# Reading an antibody interface with a Trm112p-like protein

The target, a Trm112p-like protein from Pentapetalae: MRLITHNMLSCNIKGVTNGFPLKIEAEKVIEKEVDFNPEFLRHMFAKIEWKALVEAARSLGYAELPEDSSDATAIESSVDDESLLKKLHHALLELHLEEGALVCPETGRKFPVNKGIPNMLLHEDEV

The starting antibody Fv: VH: EVQLLESGGGLVQPGGSLRLSCAASGFTFSDFAMSWVRQAPGKGLEWVSAISGNGVLIYYADSVKGRFTISRDNSKNTLYLQMNSLRAEDTAVYYCVKERSPGSGRSDYDMESWGRGTTVTVSS VL: QSVLTQPPSVSEAPGQRVTIACSGSSSNIGKGDVSWYQQLPGKAPTLLIYYNNKRPSGVSDRFSGSKSGTSASLAISGLQSEDEADYYCAAQKWYFGPMVFGGGTKVTVL

Computed backbone of the complex, before any changes:
């Protein structure tokens, strides 16, 4: 599971109001190379929940992202932003959670991740 | 080079079921999100459902939620739409859509592409 | 009913410029990216514009897109008979997932 996917996932248990971001319990992380696409990354930056991405990246062992999105806002305006875009690229698209769990921040419900695929299926009493 | 071939359309009674298939070729299927978009006769376009490349993220339009199921088989390069409890309002041409890749350049291989569609008619 | 509002039709003489308005809200165009599609009679739609103003490879620079606030516009310059088609705007937050369309605009070349 890539962190672009994590940034789009929430806990959908009935009655949960604060099911984002899902907490990560990482057991196995791999890296896979992806072609750098700065056009995509500039458009995605405006839409990403930045704090959720920084926290998730740290859970996978990657701490290169700035904590404050204001430092990241310079991405759109500067040649030096390619350095920051490459960090975003790596965190968002090249890190994979292969084994572990995603945890609802409100309920503590664990969704297992096996072979990079989270099982987000809800029990009958959770819908 | 990119080819999307929809099938499984036909005439069905209200309350019936159909399964649509989309055979994909000319690209690495598992790298791309896929969508279904429909167009009722003489009407505009309506987004129906989408699924990420690895199948983790699935979205449905409210009009089909609980009745339609999108799925994919990456070993067969095939996208599916299971349509249950069909209604007259579901009568449309259904298009299979390959979405653009987030990690690729701006080549035609990486860009959005549409199939020719398959026709579903729901009539008593 | 379409979520995005477009004029039902526009027409102009060959060689002229037409614009197609697309009106939405803060929940769609305001938060997302706009794309435009051309649908020739009896054919599937094809992508003309993505990310508000970008053209795919092979799309003529006679087509241009813009976005401002909760509205978008498609312009066709140097209008030609082969531009007669239906044109749809769409809005989407992510690179895939939930998408809303306009009702379509028929372009006629006089």

Every structure and binding effect described here is computed, not measured. HC and LC mark the binder's heavy and light chains, each numbered sequentially rather than by an antibody scheme; residues without a chain label belong to the target.

The site is largely helical. The binder's CDR-H2 loop covers target Thr5, Met8, Leu9 and Pro118, while CDR-L3 lies against Ile4, Met8, Phe40, Met44 and Lys47. CDR-H3 reaches Glu39, Phe40 and Leu93, and the other light-chain loops meet a polar stretch formed by Glu39, His43 and Lys47. Each trial is compared with the reference, the best design so far, beginning with the starting Fv.

## 1. What does LC W94R do in CDR-L3?

Predicted affinity is about level, and the mutation is not kept. LC Trp94 rests against target Met8, Met44 and Lys47. With arginine the antibody docks differently, forming salt bridges to Glu31 and Glu94 and both packing and hydrogen bonding with His90. The tie therefore does not show that arginine suits the original patch.

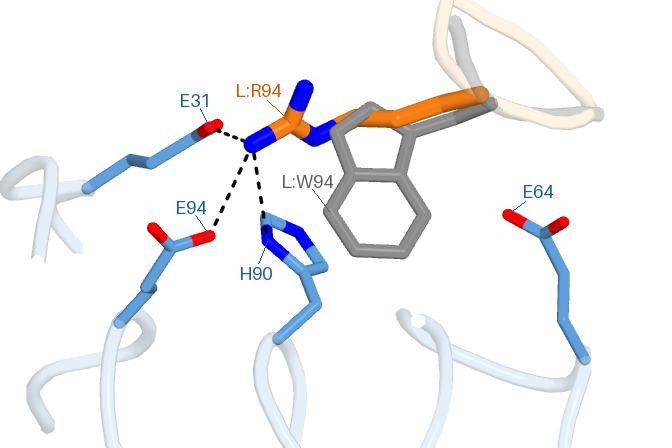
LC W94R near target Glu31, His90 and Glu94, with the reference overlaid on the variant's pose, the old side chain gray, the new one orange and target residues blue. Only one of the repeated predictions is pictured each time, with dashes for its possible hydrogen bonds; some don't hold up in repeat predictions, and the text doesn't count them.

## 2. How does LC Y95V fare next door?

Predicted affinity falls sharply. LC Tyr95 lies against target Ile4 and Phe40, and the valine variant cannot be placed reliably. Valine is hydrophobic, but probably too short to replace the ring.

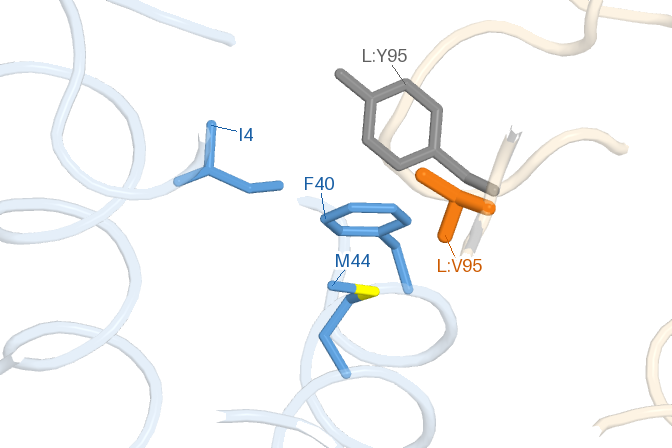
LC Y95V overlaid beside target Ile4, Phe40 and Met44.

## 3. What follows from HC L57N in CDR-H2?

This mutation is predicted to weaken binding. HC Leu57 nestles against target Thr5, Met8 and Leu9. The variant's docking is uncertain, but a polar amide is plausibly a poor match for this mostly nonpolar surface.

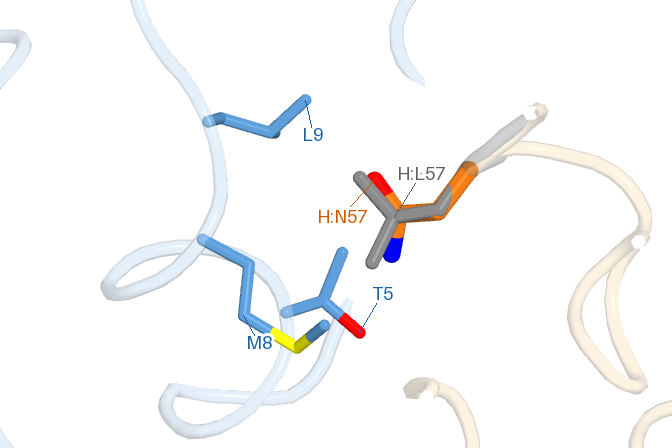
HC L57N overlaid beside target Thr5, Met8 and Leu9.

## 4. What if HC R100I joins LC D33P/Y50W?

Predicted affinity falls. In the reference, target Glu39 forms a salt bridge with HC Arg100 of CDR-H3 and a hydrogen bond with framework LC Tyr50. LC Asp33 of CDR-L1 hydrogen bonds to His43 and pairs with Lys47. The replacements remove the charges and hydroxyl behind these bonds, though no dependable complex emerges and no single mutation can be blamed.

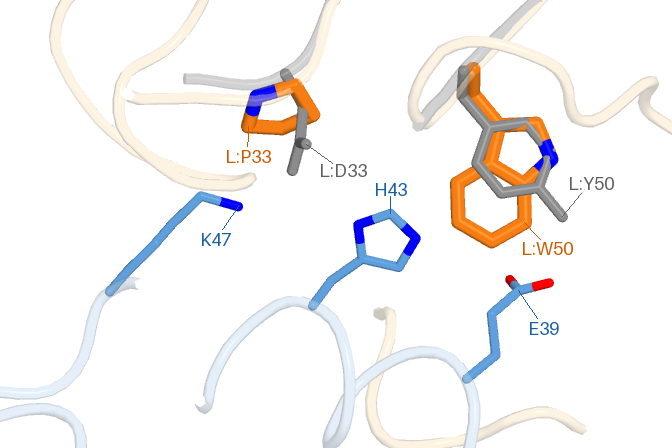
LC D33P/Y50W overlaid beside target Glu39, His43 and Lys47.

## 5. What is the effect of LC K31A in CDR-L1?

It is predicted to weaken binding, and the binding mode becomes unclear. LC Lys31 only grazes target Lys47, so direct contacts do not explain the loss.

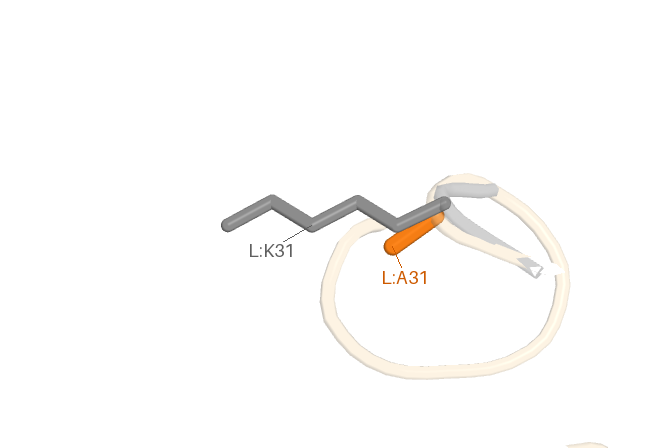
LC K31A in overlay, with no target residue close enough to draw.

## 6. How does CDR-H3 respond to HC R100K/S104I/G105S?

Predicted affinity falls, with no settled placement. HC Arg100 pairs with target Glu39, while HC Ser104 and HC Gly105 brush Asn37. Lysine preserves the charge, so altered salt-bridge geometry, extra bulk or reduced loop flexibility could each be responsible.

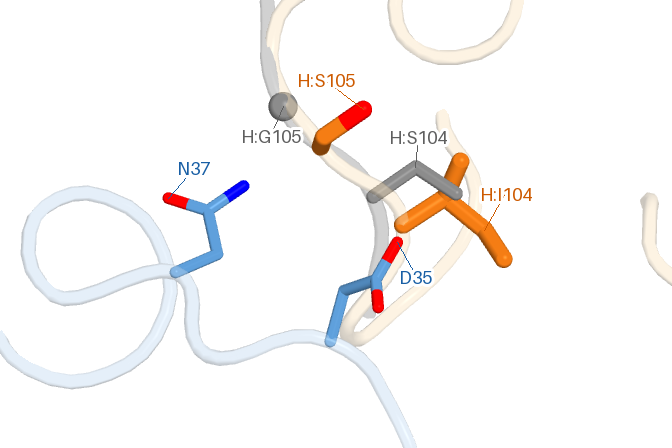
HC S104I/G105S beside target Asp35 and Asn37.

## 7. What comes of HC S104I with LC Y51S/K54H?

The combination is predicted to weaken binding. In CDR-L2, LC Tyr51 leans on target Glu39 and His43, and LC Lys54 just reaches Glu39; HC Ser104 skims Asn37. Losing the ring or the positive charge may matter, but the mutations are not separated and their new contacts are uncertain.

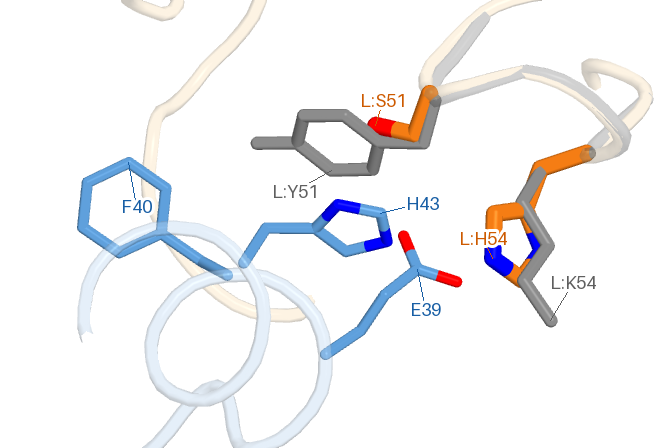
LC Y51S/K54H overlaid beside target Glu39, Phe40 and His43.

## 8. What does LC K54I do by itself?

Predicted affinity falls steeply, and no reliable arrangement is found. Although LC Lys54 makes little contact with target Glu39, opposite charges attract across a gap. Losing that attraction may contribute, but the contacts alone do not account for so large a drop.

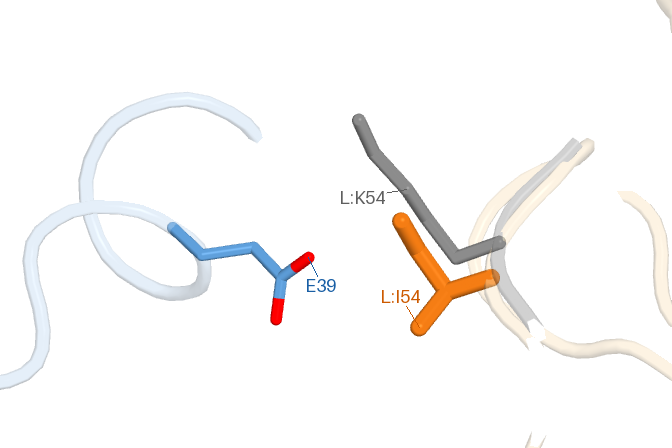
LC K54I beside target Glu39.

## 9. How about HC G105R in CDR-H3?

Arginine here is predicted to weaken binding. HC Gly105 sits at the edge of contact with target Asn37, and the variant's position is unresolved. The loop may need glycine's small size or flexibility, which would also fit trial 6.

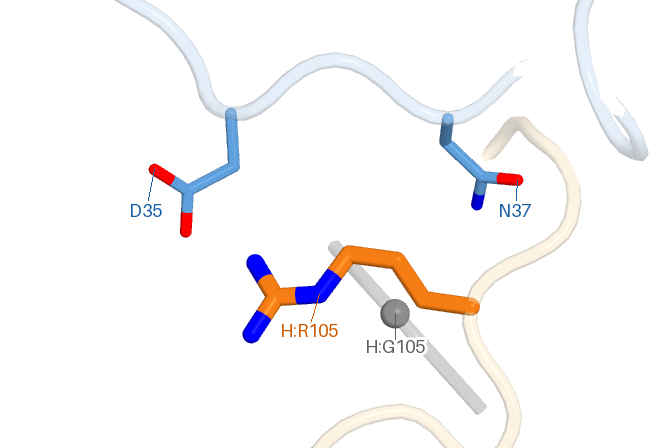
HC G105R overlaid beside target Asp35 and Asn37.

## 10. What happens with LC Y51L in CDR-L2?

Predicted affinity falls. LC Tyr51 presents a flat ring to target Glu39 and His43. Branched leucine probably cannot reproduce that surface, although there is no trustworthy model of its contacts.

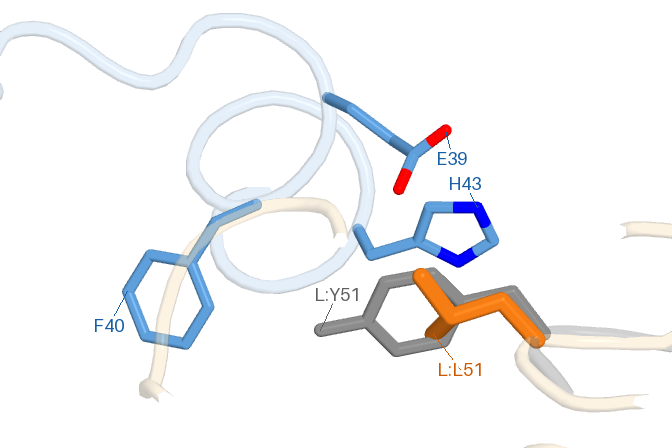
LC Y51L overlaid beside target Glu39, Phe40 and His43.

## 11. What if HC N54K/Y59F accompanies LC Y95R?

Together they are predicted to weaken binding greatly, leaving the docking undefined. In CDR-H2, HC Asn54 grazes target Gly116 and HC Tyr59 covers Met8, while LC Tyr95 meets Ile4 and Phe40. A charge facing those last two hydrophobic residues is a plausible cause, but it is not tested alone.

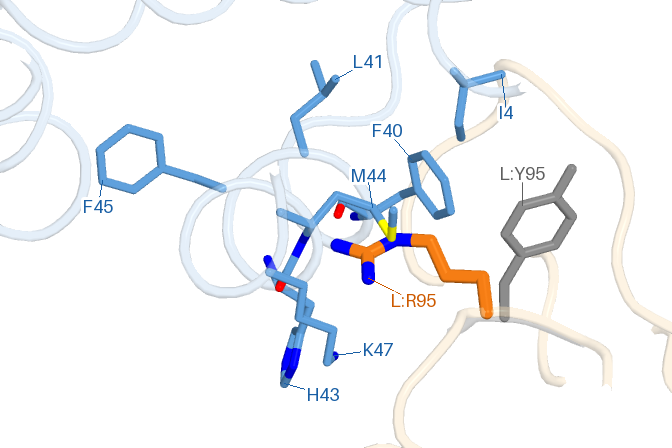
LC Y95R overlaid among target residues including Ile4, Phe40 and Met44.

## 12. How does HC S104T/R106S with LC Y51F compare?

Predicted affinity rises, and this design becomes the reference. LC Phe51 keeps the tyrosine's contacts with target Glu39 and His43 and adds Phe40, while LC Lys93 gains packing against Lys47. In CDR-H3, the faint contact at HC position 104 shifts from Asn37 to Asp35, and neither residue at HC position 106 engages the target steadily.

A ring without its hydroxyl may sit better beside Phe40, consistent with the losses in designs carrying serine or leucine there. The credit still belongs to the mutations as a group.

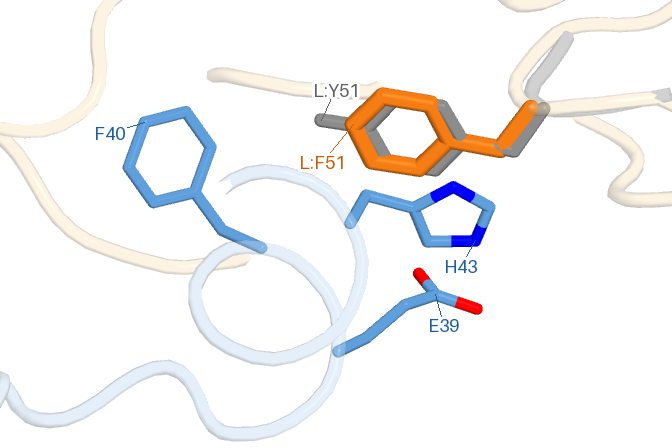
LC Y51F beside target Glu39, Phe40 and His43.

## 13. What does HC M111R do in CDR-H3?

Predicted affinity falls a long way, with no convincing complex. HC Met111 has no persistent target contact, so the interface offers no explanation. A charge here might disturb the antibody's own packing.

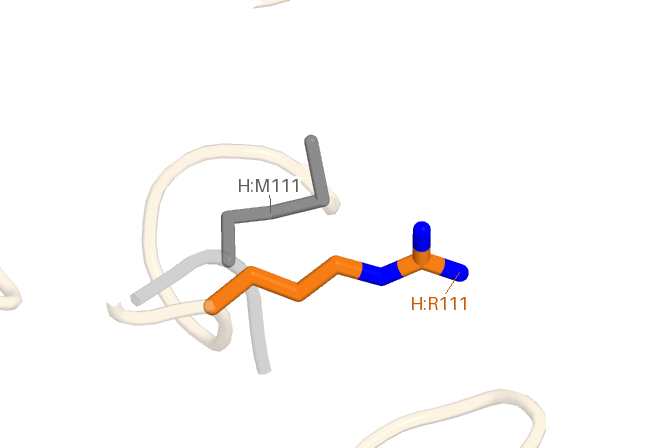
HC M111R, with no target residue close enough to draw.

## 14. How does LC W94Q fare in CDR-L3?

Glutamine is predicted to weaken binding. In the current reference, LC Trp94 spans target Met8, Met44, Lys47 and Ile48. The variant docks differently, with LC Gln94 against His90. As in trial 1, removing tryptophan changes the pose, suggesting that it anchors this one; unlike arginine, glutamine cannot compensate with salt bridges.

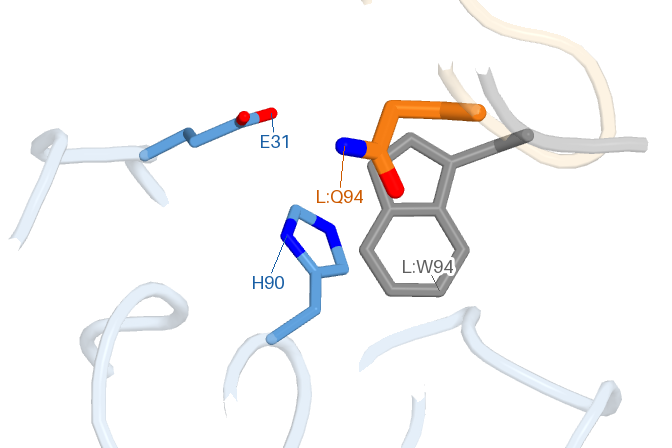
LC W94Q near target Glu31 and His90, with the reference overlaid on the variant's pose.

## 15. What is the effect of HC V56L in CDR-H2?

Predicted affinity falls sharply. HC Val56 fits against target Leu9 and Pro118, whereas the leucine variant has no well-defined placement. Both side chains are hydrophobic, so length or branching is the likely problem.

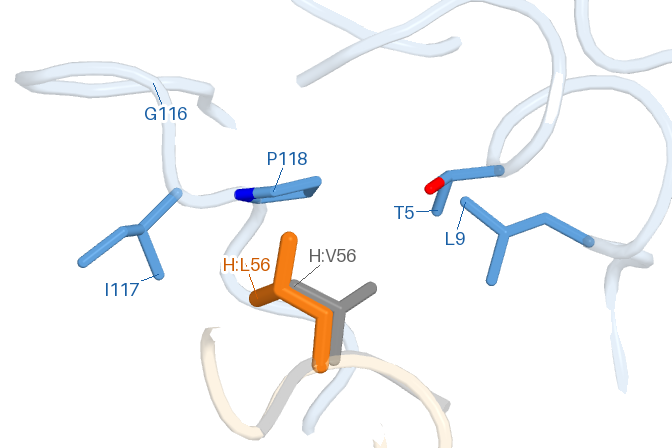
HC V56L among target residues including Thr5, Leu9 and Pro118.

## 16. What follows from HC G53D in the same loop?

It is predicted to strengthen binding and is carried into the reference. HC Gly53 has no lasting target contact, but aspartate forms a salt bridge with Arg2 in a target loop. The gain probably comes from adding this charge pair without giving up an existing contact.

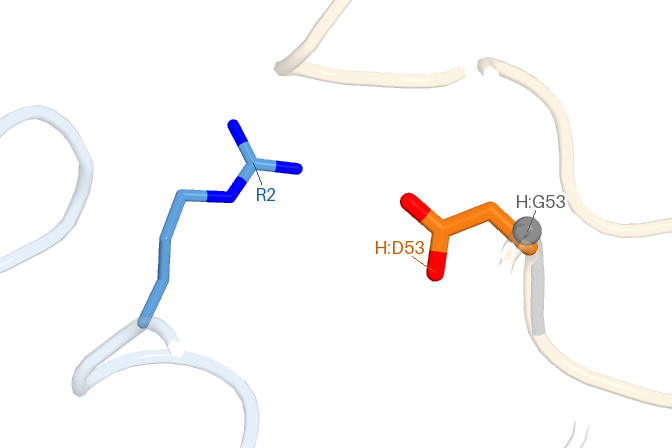
HC G53D beside target Arg2.

## 17. What does the neighboring HC N54Q do?

Predicted affinity rises, and the mutation is kept. HC Asn54 brushes target Gly116, while the longer glutamine brushes Ile117, and HC Val56 regains packing against Thr5. Such light contact explains little directly; the loop may settle more favorably.

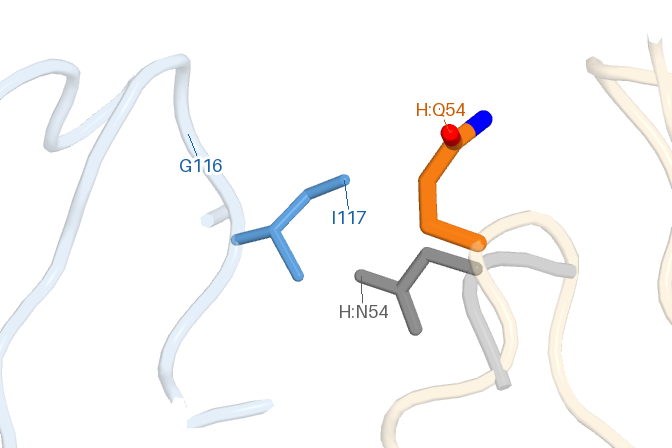
HC N54Q beside target Gly116 and Ile117.

## Which design comes out ahead?

The best design carries HC G53D/N54Q/S104T/R106S and LC Y51F. Its predicted affinity is far above that of the starting Fv, and its interface is modelled with confidence.

Its sequence: VH: EVQLLESGGGLVQPGGSLRLSCAASGFTFSDFAMSWVRQAPGKGLEWVSAISDQGVLIYYADSVKGRFTISRDNSKNTLYLQMNSLRAEDTAVYYCVKERSPGTGSSDYDMESWGRGTTVTVSS VL: QSVLTQPPSVSEAPGQRVTIACSGSSSNIGKGDVSWYQQLPGKAPTLLIYFNNKRPSGVSDRFSGSKSGTSASLAISGLQSEDEADYYCAAQKWYFGPMVFGGGTKVTVL

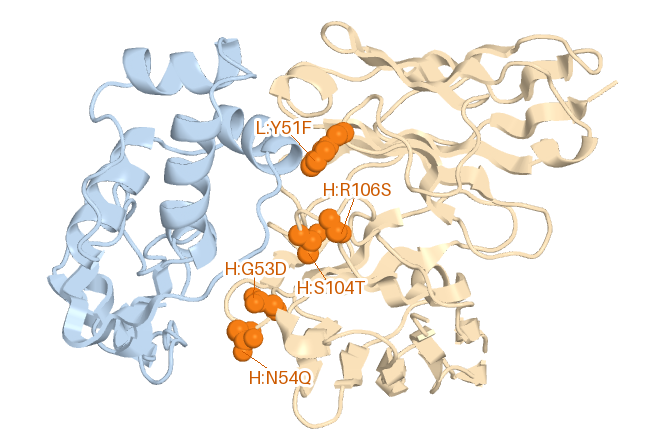
The whole final complex, with the target pale blue, the binder pale orange and side chains that differ from the start as orange spheres.

## What does this target want from a binder?

The predictions favor closely fitted hydrophobic coverage. Aromatic LC Trp94, LC Tyr95 and LC Phe96 cover the surface around target Ile4, Met8, Phe40 and Met44. Compact HC Val56, nonpolar HC Leu57 and aromatic HC Tyr59 together cover Thr5, Met8, Leu9 and Pro118. HC Pro102 and the ring of LC Phe51 also meet Phe40.

Around these, the predictions favor complementary charges: LC Asp33 for Lys47, LC Lys54 near Glu39, and HC Asp53 near Arg2, with glutamine at HC position 54. The Arg2 salt bridge appears when aspartate is introduced, but is not among the final model's main contacts. Backbone hydrogen bonds link LC Lys93 with Lys47 and HC Thr104 with Asn37.

The predictions argue against replacing the rings at LC positions 51 and 95 with nonaromatic side chains, putting an amide in place of HC Leu57 or LC Trp94, lengthening HC Val56, or introducing arginine at HC positions 105 or 111. Sparse contact does not make a residue free to change: replacing either LC Lys31 or LC Lys54 with a nonpolar side chain lowers predicted affinity.